# Notebook: a minibinder against a nuclear transport factor 2 family protein

The target is a nuclear transport factor 2 family protein from Thermoleophilia, and the binder is a 94-residue minibinder.

Target sequence: MSQENVEIVRELTKRFEGGDRESWRQVVAKDAIWDTSATTIPQAGVYEGHVGIERFFTDWLGTWENPEVETQDLIDAGDSVIQVFRWKVRGKASGVETEATMFGVYDVREGWVVRFRQYESREQAIEAAGLSE

Starting binder: MEDLLNFTIEEIEKMSIEELREALREALRDKEYAKFIRDIVEKLLEEGKPPAVILHRIFSGASEYFKKSGGLSELSDPKVQINADWVLYKISNR

Predicted complex (target, then binder):
């Protein structure tokens, strides 16, 4: 169950990192919540459903020249999976390269990702996944 | 305070991209203020405001927040640069 959840997220993130912008719809629930509101990135907000998630990625991908996302770790949290990932991005306007480590929590139910939450610290992600009690 | 963001619109129109980037990084160090940047920029773009007016609004708003805020990010925090780059992208492709 929890290992199956890790493998779902592993495949999802691997495909996205390899340039696949479509297959996430096969494992992300149609009414899933994509919640980046705990971050200080310009795309911070709550995005609902596939349409909302598409708007998030359109804006994010538009900011950068050749953006790279690298998953560094996936942590089994039962019904949740914690992702440690790194952005390696170059501003289209500035040409400046920036690297940032981020943390994601995927909630998985019956093989579907039903919620993603993004954080800027490991502690926040661990707490959100229910592991820091 | 070293974050003097009291630029006129005319001054902003003459700033280089590098100068604008540094001013934006300083303006967006306030984490609470940075949360509103998308709304500010998108609203003013929809209203057809020119880039210098949008930047002036960002700098003025940051100045108000600095007077009230006690929490600023370090300039080395990558989210400060990420936010600055997003603003530059949104206004530079007009």
């Amino acid at each position: 169950m929890s290992q199956e959840n890790v493998e779902i997220v592993r495949e999802l993130t691997k495909r996205f990192e390899g340039g696949d912008r479509e297959s996430w719809r096969q494992v992300v629930a149609k009414d899933a919540i994509w919640d980046t509101s705990a971050t200080t990135i310009p795309q911070a907000g709550v995005y609902e459903g596939h349409v909302g998630i598409e708007r998030f990625f359109t804006d994010w991908l538009g900011t950068w020249e050749n953006p790279e996302v690298e998953t560094q770790d996936l942590i089994d949290a039962g019904d949740s999976v914690i992702q440690v990932f790194r952005w390696k991005v170059r501003g289209k306007a500035s040409g400046v390269e920036t690297e940032a480590t981020m943390f994601g929590v995927y909630d998985v139910r019956e093989g579907w990702v039903v919620r993603f939450r993004q954080y800027e610290s490991r502690e926040q992600a661990i707490e959100a996944a229910g592991l820091s009690e | 305070m070293e974050d003097l963001l009291n630029f006129t619109i005319e001054e902003i129109e003459k700033m280089s991209i590098e100068e604008l980037r540094e001013a934006l990084r300083e303006a967006l160090r306030d984490k609470e203020y940075a949360k509103f940047i998308r709304d500010i920029v998108e609203k003013l773009l929809e209203e057809g405001k020119p880039p210098a007016v949008i930047l002036h609004r960002i700098f003025s708003g940051a100045s108000e927040y600095f007077k009230k805020s006690g929490g600023l990010s370090e300039l080395s925090d990558p989210k400060v640069q990420i936010n600055a780059d997003w603003v530059l992208y949104k206004i530079s492709n007009r």

Structures and outcomes alike are computed: each verdict on binding rests on interface scores from predicted structures, not on a measurement.

## Binder helices 3, 4 and 5: Y89, K31, D85 and F66

The first step makes the substitution Y89F in binder helix 5. In the starting design, Y89 packs against target residues G62, T63 and K92. Predicted effect on affinity, Y89F: strongly detrimental. The model no longer places F89 with confidence, and the start remains the best design so far. Only a hydroxyl is removed, and the old contacts don't show why that should matter so much.

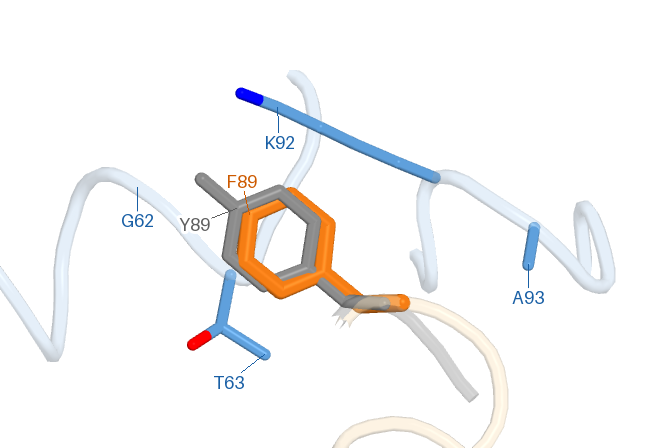
Y89F in close-up, with the old side chain in gray, the new one in orange and target residues G62, T63, K92 and A93 in blue. The close-ups each come from a single predicted structure, whose polar contacts are dashed; the text goes by what most predictions agree on, which may be fewer bonds.

The next step pairs K31L in helix 3 with D85M in helix 5. Binder K31 rests on target T40, while D85 packs against W64 and G91 and hydrogen-bonds to S94. Scoring of K31L with D85M against the target places the pair far below the best design so far, as a prediction, so neither is kept. Neither new side chain has a trustworthy position. Both substitutions trade a charge for a nonpolar side chain, and M85 cannot replace the carboxylate's hydrogen bond, but the pair cannot be separated.

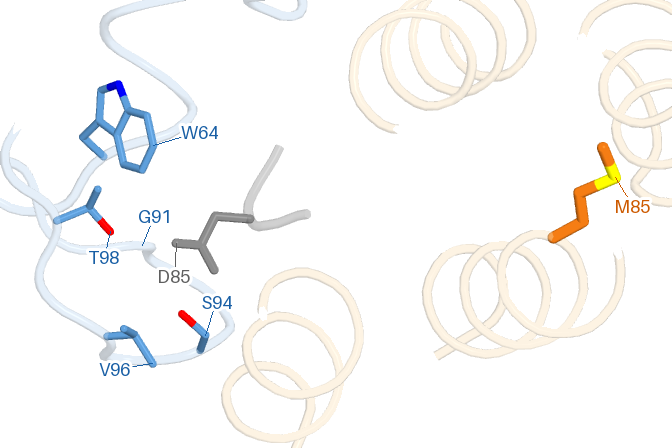
D85M, laid onto the earlier design's pose, near target residues W64, G91, S94, V96 and T98.

F66Y follows, in binder helix 4. F66 has no steady contact with the target. Next to the best design so far, the F66Y variant is predicted to bind the target much worse, and F66 stays. Since no target contact is there to lose, the interface doesn't explain the result. The added hydroxyl may disturb the binder's own packing, though that is only an inference.

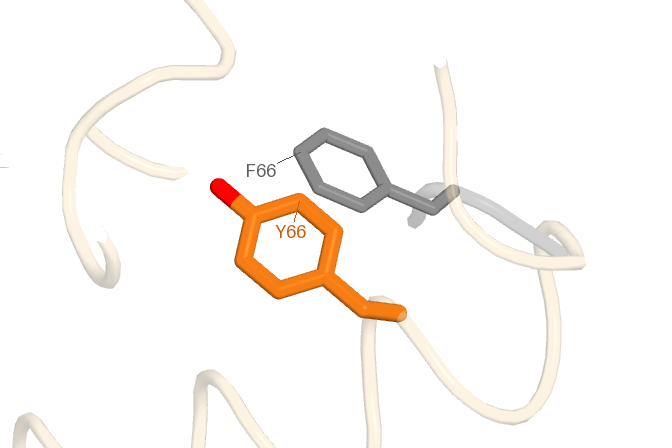
F66Y in close-up, with no target residue near enough to be drawn.

## Binder R38, facing target P42 and D59

R38 sits in binder helix 3. Its side chain hydrogen-bonds to the backbone of target P42 and forms a salt bridge with target D59. The substitution here is R38K, which keeps the positive charge. Predicted effect on affinity, R38K: strongly detrimental. R38 stays, and K38 has no reliable pose. Lysine has a single amine where arginine has a broad guanidinium group, so it is probably less able to serve P42 and D59 together.

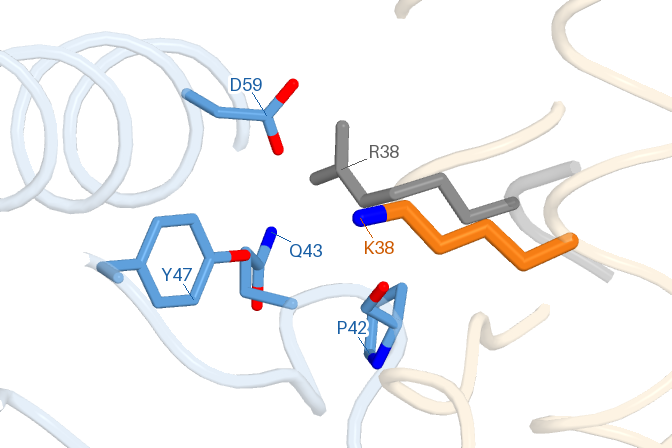
R38K, laid onto the earlier design's pose, near target residues P42, Q43, Y47 and D59.

From the same best design, R38Q replaces that arginine with a neutral amide. Scoring of R38Q against the target places it below the best design so far in the predictions, by a plain margin, and the substitution is dropped. The position of Q38 is uncertain. Glutamine can still hydrogen-bond, but it has no charge to pair with D59, which is a likely part of the loss.

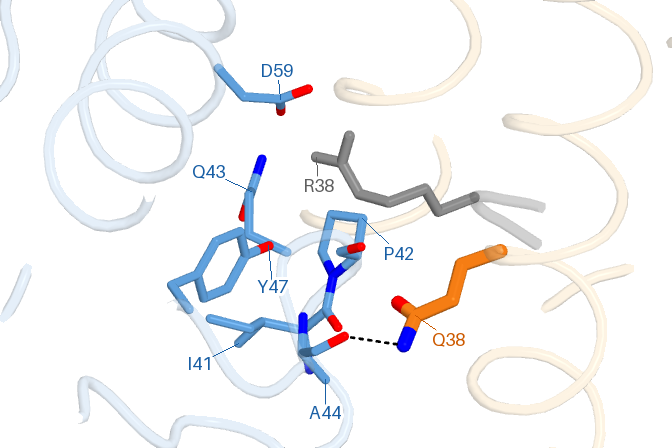
R38Q in close-up, with target residues I41, P42, Q43, A44, Y47 and D59.

R38N tries a shorter amide at the same place, with the same two target contacts at stake. Next to the best design so far, the R38N variant is expected to bind the target much worse, and R38 is retained. N38 is not confidently placed either. Asparagine lacks the charge and also has less reach, so both arginine contacts are probably hard to recover.

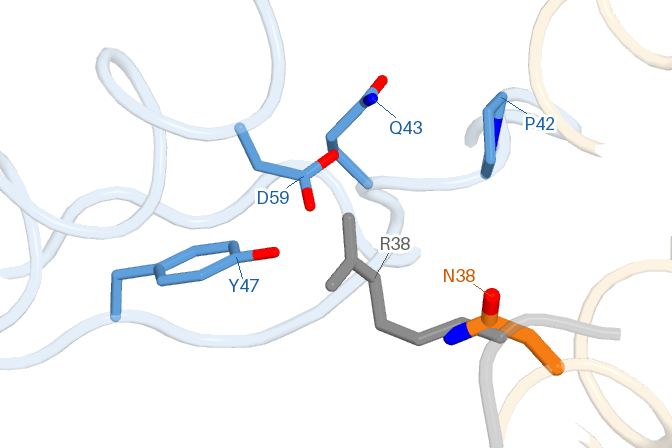
R38N, laid onto the earlier design's pose, near target residues P42, Q43, Y47 and D59.

## Binder helix 5 and the chain's end, with E42 opposite D59

This step combines E42R in helix 3 with D85L in helix 5. Binder E42 lies near target D59, two negative charges close together, and D85 has its contacts with W64, G91 and S94. Predicted effect on affinity, E42R with D85L: strongly detrimental. Neither is carried forward, and both new side chains lack a dependable pose. Arginine should suit D59 better by charge, whereas leucine gives up the hydrogen bond to S94. That loss may contribute, but the two effects remain tangled.

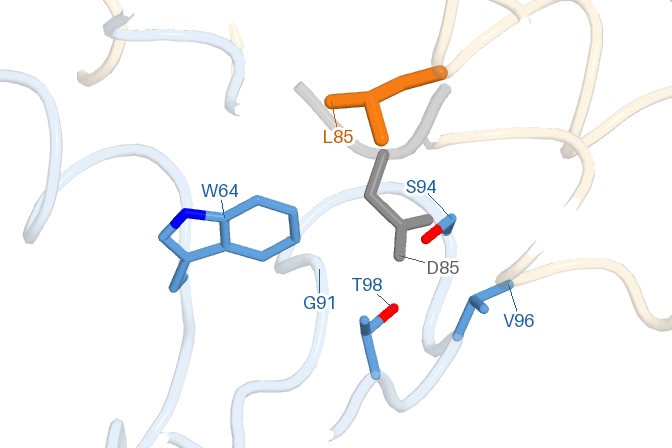
D85L in close-up, with target residues W64, G91, S94, V96 and T98.

I82N changes a nonpolar residue in helix 5 to a polar one. Binder I82 packs against target P42, W64, W87 and T98. Scoring of I82N against the target places it below the best design so far, again as a prediction, so I82 stays. N82 cannot be placed confidently. A polar amide is probably a poor exchange for isoleucine beside a proline and two tryptophans.

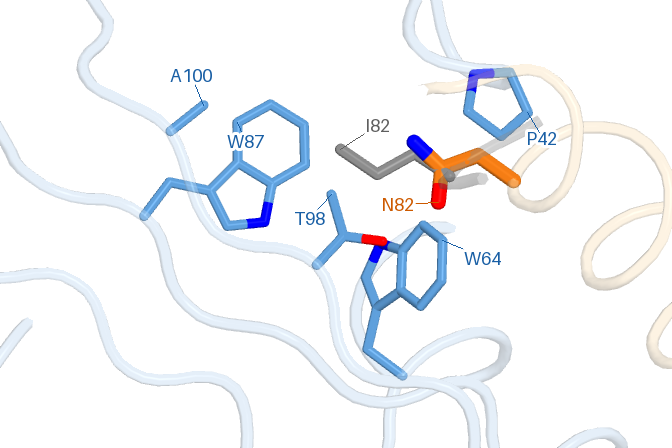
I82N in close-up, with target residues P42, W64, W87, T98 and A100.

Next come N83D in helix 5 and S92L in the loop at the binder's end. The N83 side chain hydrogen-bonds to the backbone of target T40; S92 only grazes target A93. Next to the best design so far, the variant with N83D and S92L is predicted to bind the target much worse, and both are dropped. Neither new residue settles into a clear pose. Aspartate adds a negative charge and loses the amide's NH₂ group, which may cost the contact at T40, but S92L could also contribute.

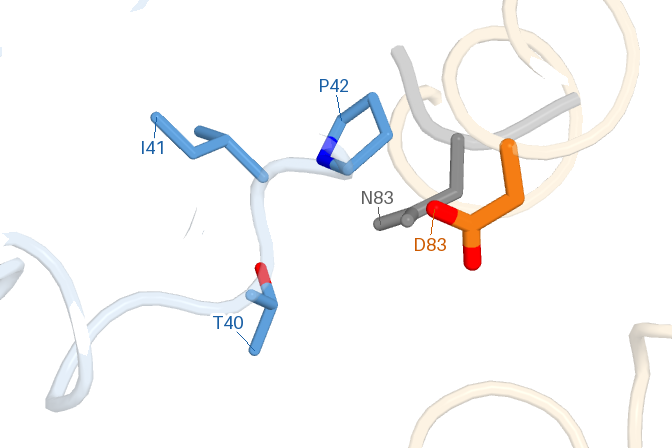
N83D in close-up, with target residues T40, I41 and P42.

## Binder positions 35, 79, 85 and 89, around the target's S37–I41 loop and beyond

K35R in helix 3 is joined by K79F in helix 5. K35 has no steady target contact, while K79 packs against target M102 and E120 and forms a salt bridge with E120. Predicted effect on affinity, K35R with K79F: strongly beneficial. Both are carried forward in the new best design. R35 now hydrogen-bonds to the backbone of S37 and T39, and F79 packs against I41, A100, M102 and E120. The wider nonpolar contact plausibly outweighs the lost salt bridge, but the credit is shared.

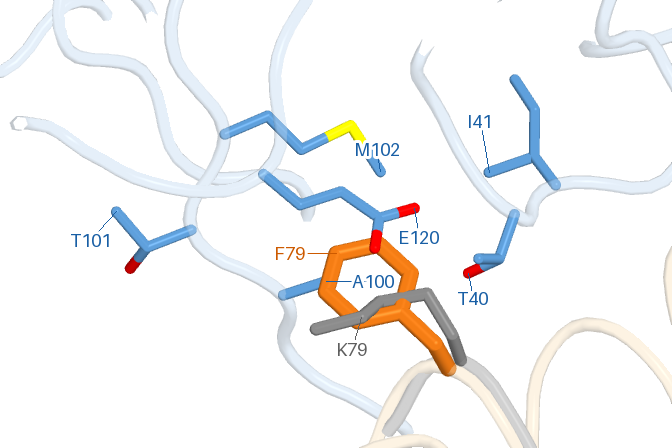
K79F in close-up, with target residues T40, I41, A100, T101, M102 and E120.

The following step tests R35L with D85S. R35 holds the backbone of S37 and T39, and D85 still packs against W64 and hydrogen-bonds to S94. Scoring of R35L with D85S against the target places the pair below the best design so far, by prediction, and neither is kept. L35 merely brushes T39, T40 and I41, while S85 keeps both of D85's contacts. The lost hydrogen bonds at position 35 are therefore the likelier cause, though the pair was not split.

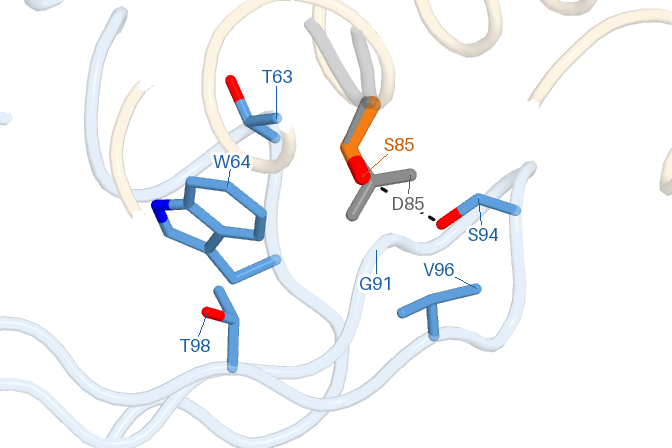
D85S in close-up, with target residues T63, W64, G91, S94, V96 and T98.

Y89G returns to helix 5, where Y89 still packs against target G62, T63 and K92. Next to the best design so far, the Y89G variant is predicted to bind the target better, and it becomes the new best. G89 has only a slight touch on A93, and I82 loses its contact with W60. The contacts therefore don't explain the gain.

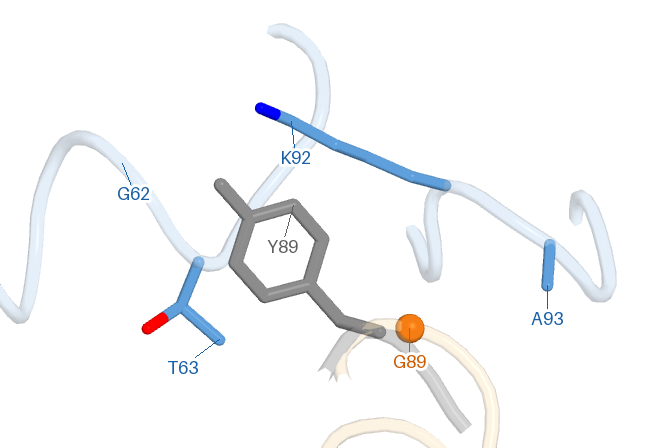
Y89G in close-up, with target residues G62, T63, K92 and A93.

F79R puts a positive charge where binder F79 packs against target A100, M102 and E120. Predicted effect on affinity, F79R: strongly detrimental. F79 stays, and R79 has no well-defined pose. Arginine could in principle pair with E120, but that apparently does not make up for the aromatic ring's contact with A100 and M102.

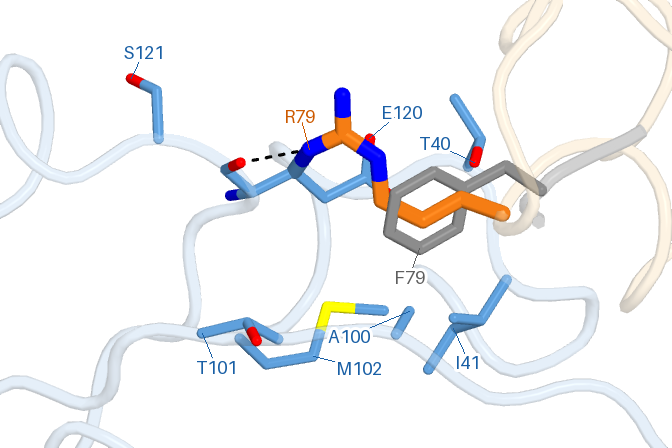
F79R in close-up, with target residues T40, I41, A100, T101, M102, E120 and S121.

## Binder helix 3 and its surroundings: R38, D85, G70 and K31

R38Y replaces the arginine that binds the backbone of target P42 and pairs with D59. Scoring of R38Y against the target places it below the best design so far in the predictions, and R38 is kept. Y38 does find a place, hydrogen-bonding to the backbone of T40 and I41 and packing against I41 and P42. It carries no positive charge for D59, which may be why these new contacts fall short.

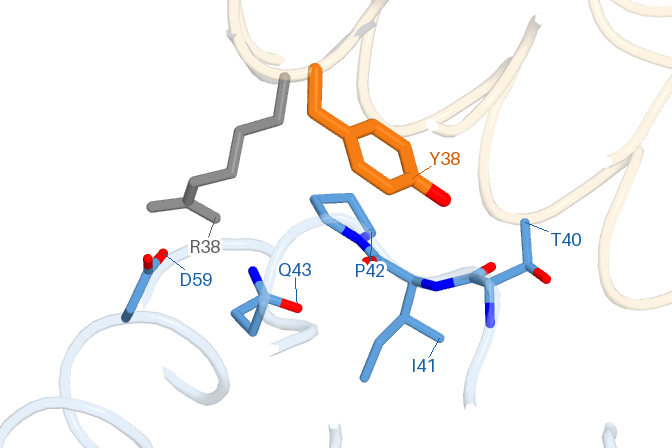
R38Y in close-up, with target residues T40, I41, P42, Q43 and D59.

D85E lengthens the acidic side chain that packs against target W64 and G91 and hydrogen-bonds to S94. Next to the best design so far, the D85E variant is predicted to bind the target about equally well, so D85 remains. E85 keeps all three contacts. The shared carboxylate probably accounts for the similarity.

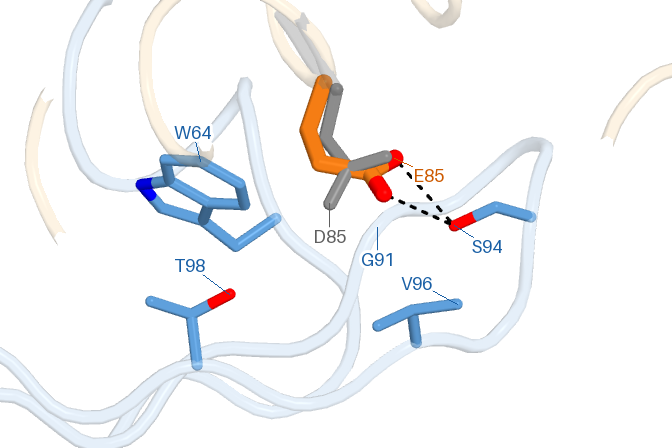
D85E in close-up, with target residues W64, G91, S94, V96 and T98.

G70K lies in a binder loop, and G70 has no steady target contact. Predicted effect on affinity, G70K: beneficial. It is carried forward as the new best. K70 does not touch the target either, but elsewhere binder K31 gains a salt bridge with target E120. How a change at 70 would bring that about is not clear from the contacts.

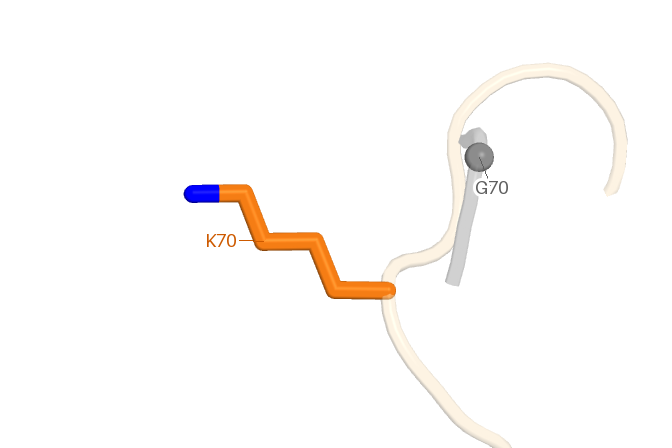
G70K, with the old binder laid onto the new pose and no target residue near enough to be drawn.

K31N now removes the charge from K31, which packs against target T40 and pairs with E120. Scoring of K31N against the target places it far below the best design so far, as a prediction, and K31 stays. N31 has only a faint contact with T40. Losing the charge pairing with E120 is a reasonable explanation.

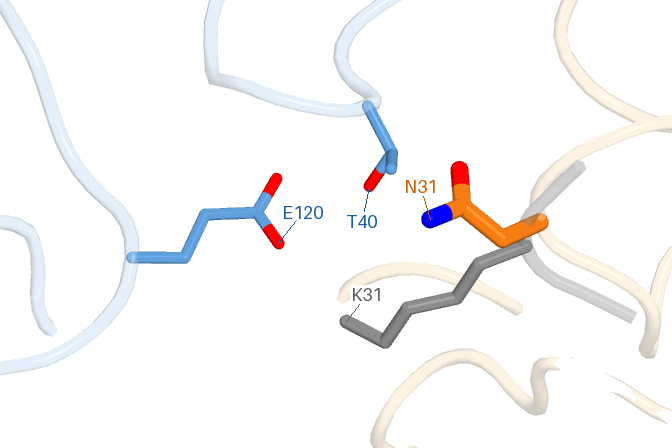
K31N in close-up, with target residues T40 and E120.

## The whole interface

After the last step, the best design overall is the start with K35R, K79F, Y89G and G70K. It is predicted to bind far better than the start, with a confidently modelled interface.

Final binder: MEDLLNFTIEEIEKMSIEELREALREALRDKEYARFIRDIVEKLLEEGKPPAVILHRIFSGASEYFKKSKGLSELSDPFVQINADWVLGKISNR

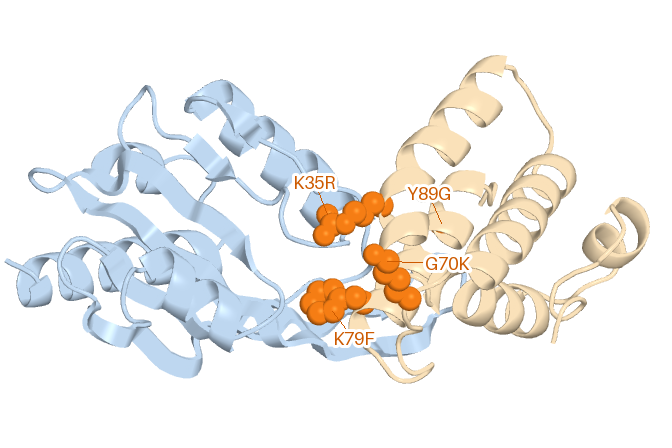
The whole final complex, with the target in pale blue, the binder in pale orange and the side chains that differ from the start as orange spheres.

The predictions favor a binder that meets this target with two helices. In helix 3, position 38 calls for arginine, to reach the P42 backbone and D59 together: lysine, glutamine, asparagine and tyrosine all fall short. Position 31 favors lysine, near T40 and E120. Arginine at 35 suits the backbone of S37 to T39, although its share of the gain was never isolated.

In helix 5, position 79 favors phenylalanine against I41, M102 and E120; arginine does badly there. Position 82 favors a nonpolar side chain beside W60 and W64. Position 85 accepts aspartate or glutamate, both able to hydrogen-bond to S94, while nonpolar replacements appeared only in failing pairs. Asparagine at 83 holds the T40 backbone, with the case against aspartate likewise clouded by a partner.

Some preferences remain unexplained: glycine at 89 and lysine at 70 help in the predictions without strong contacts of their own, and F66 is best left alone. What the predictions advise against is removing positive charge near D59 and E120, or placing polar groups where I82 and F79 pack.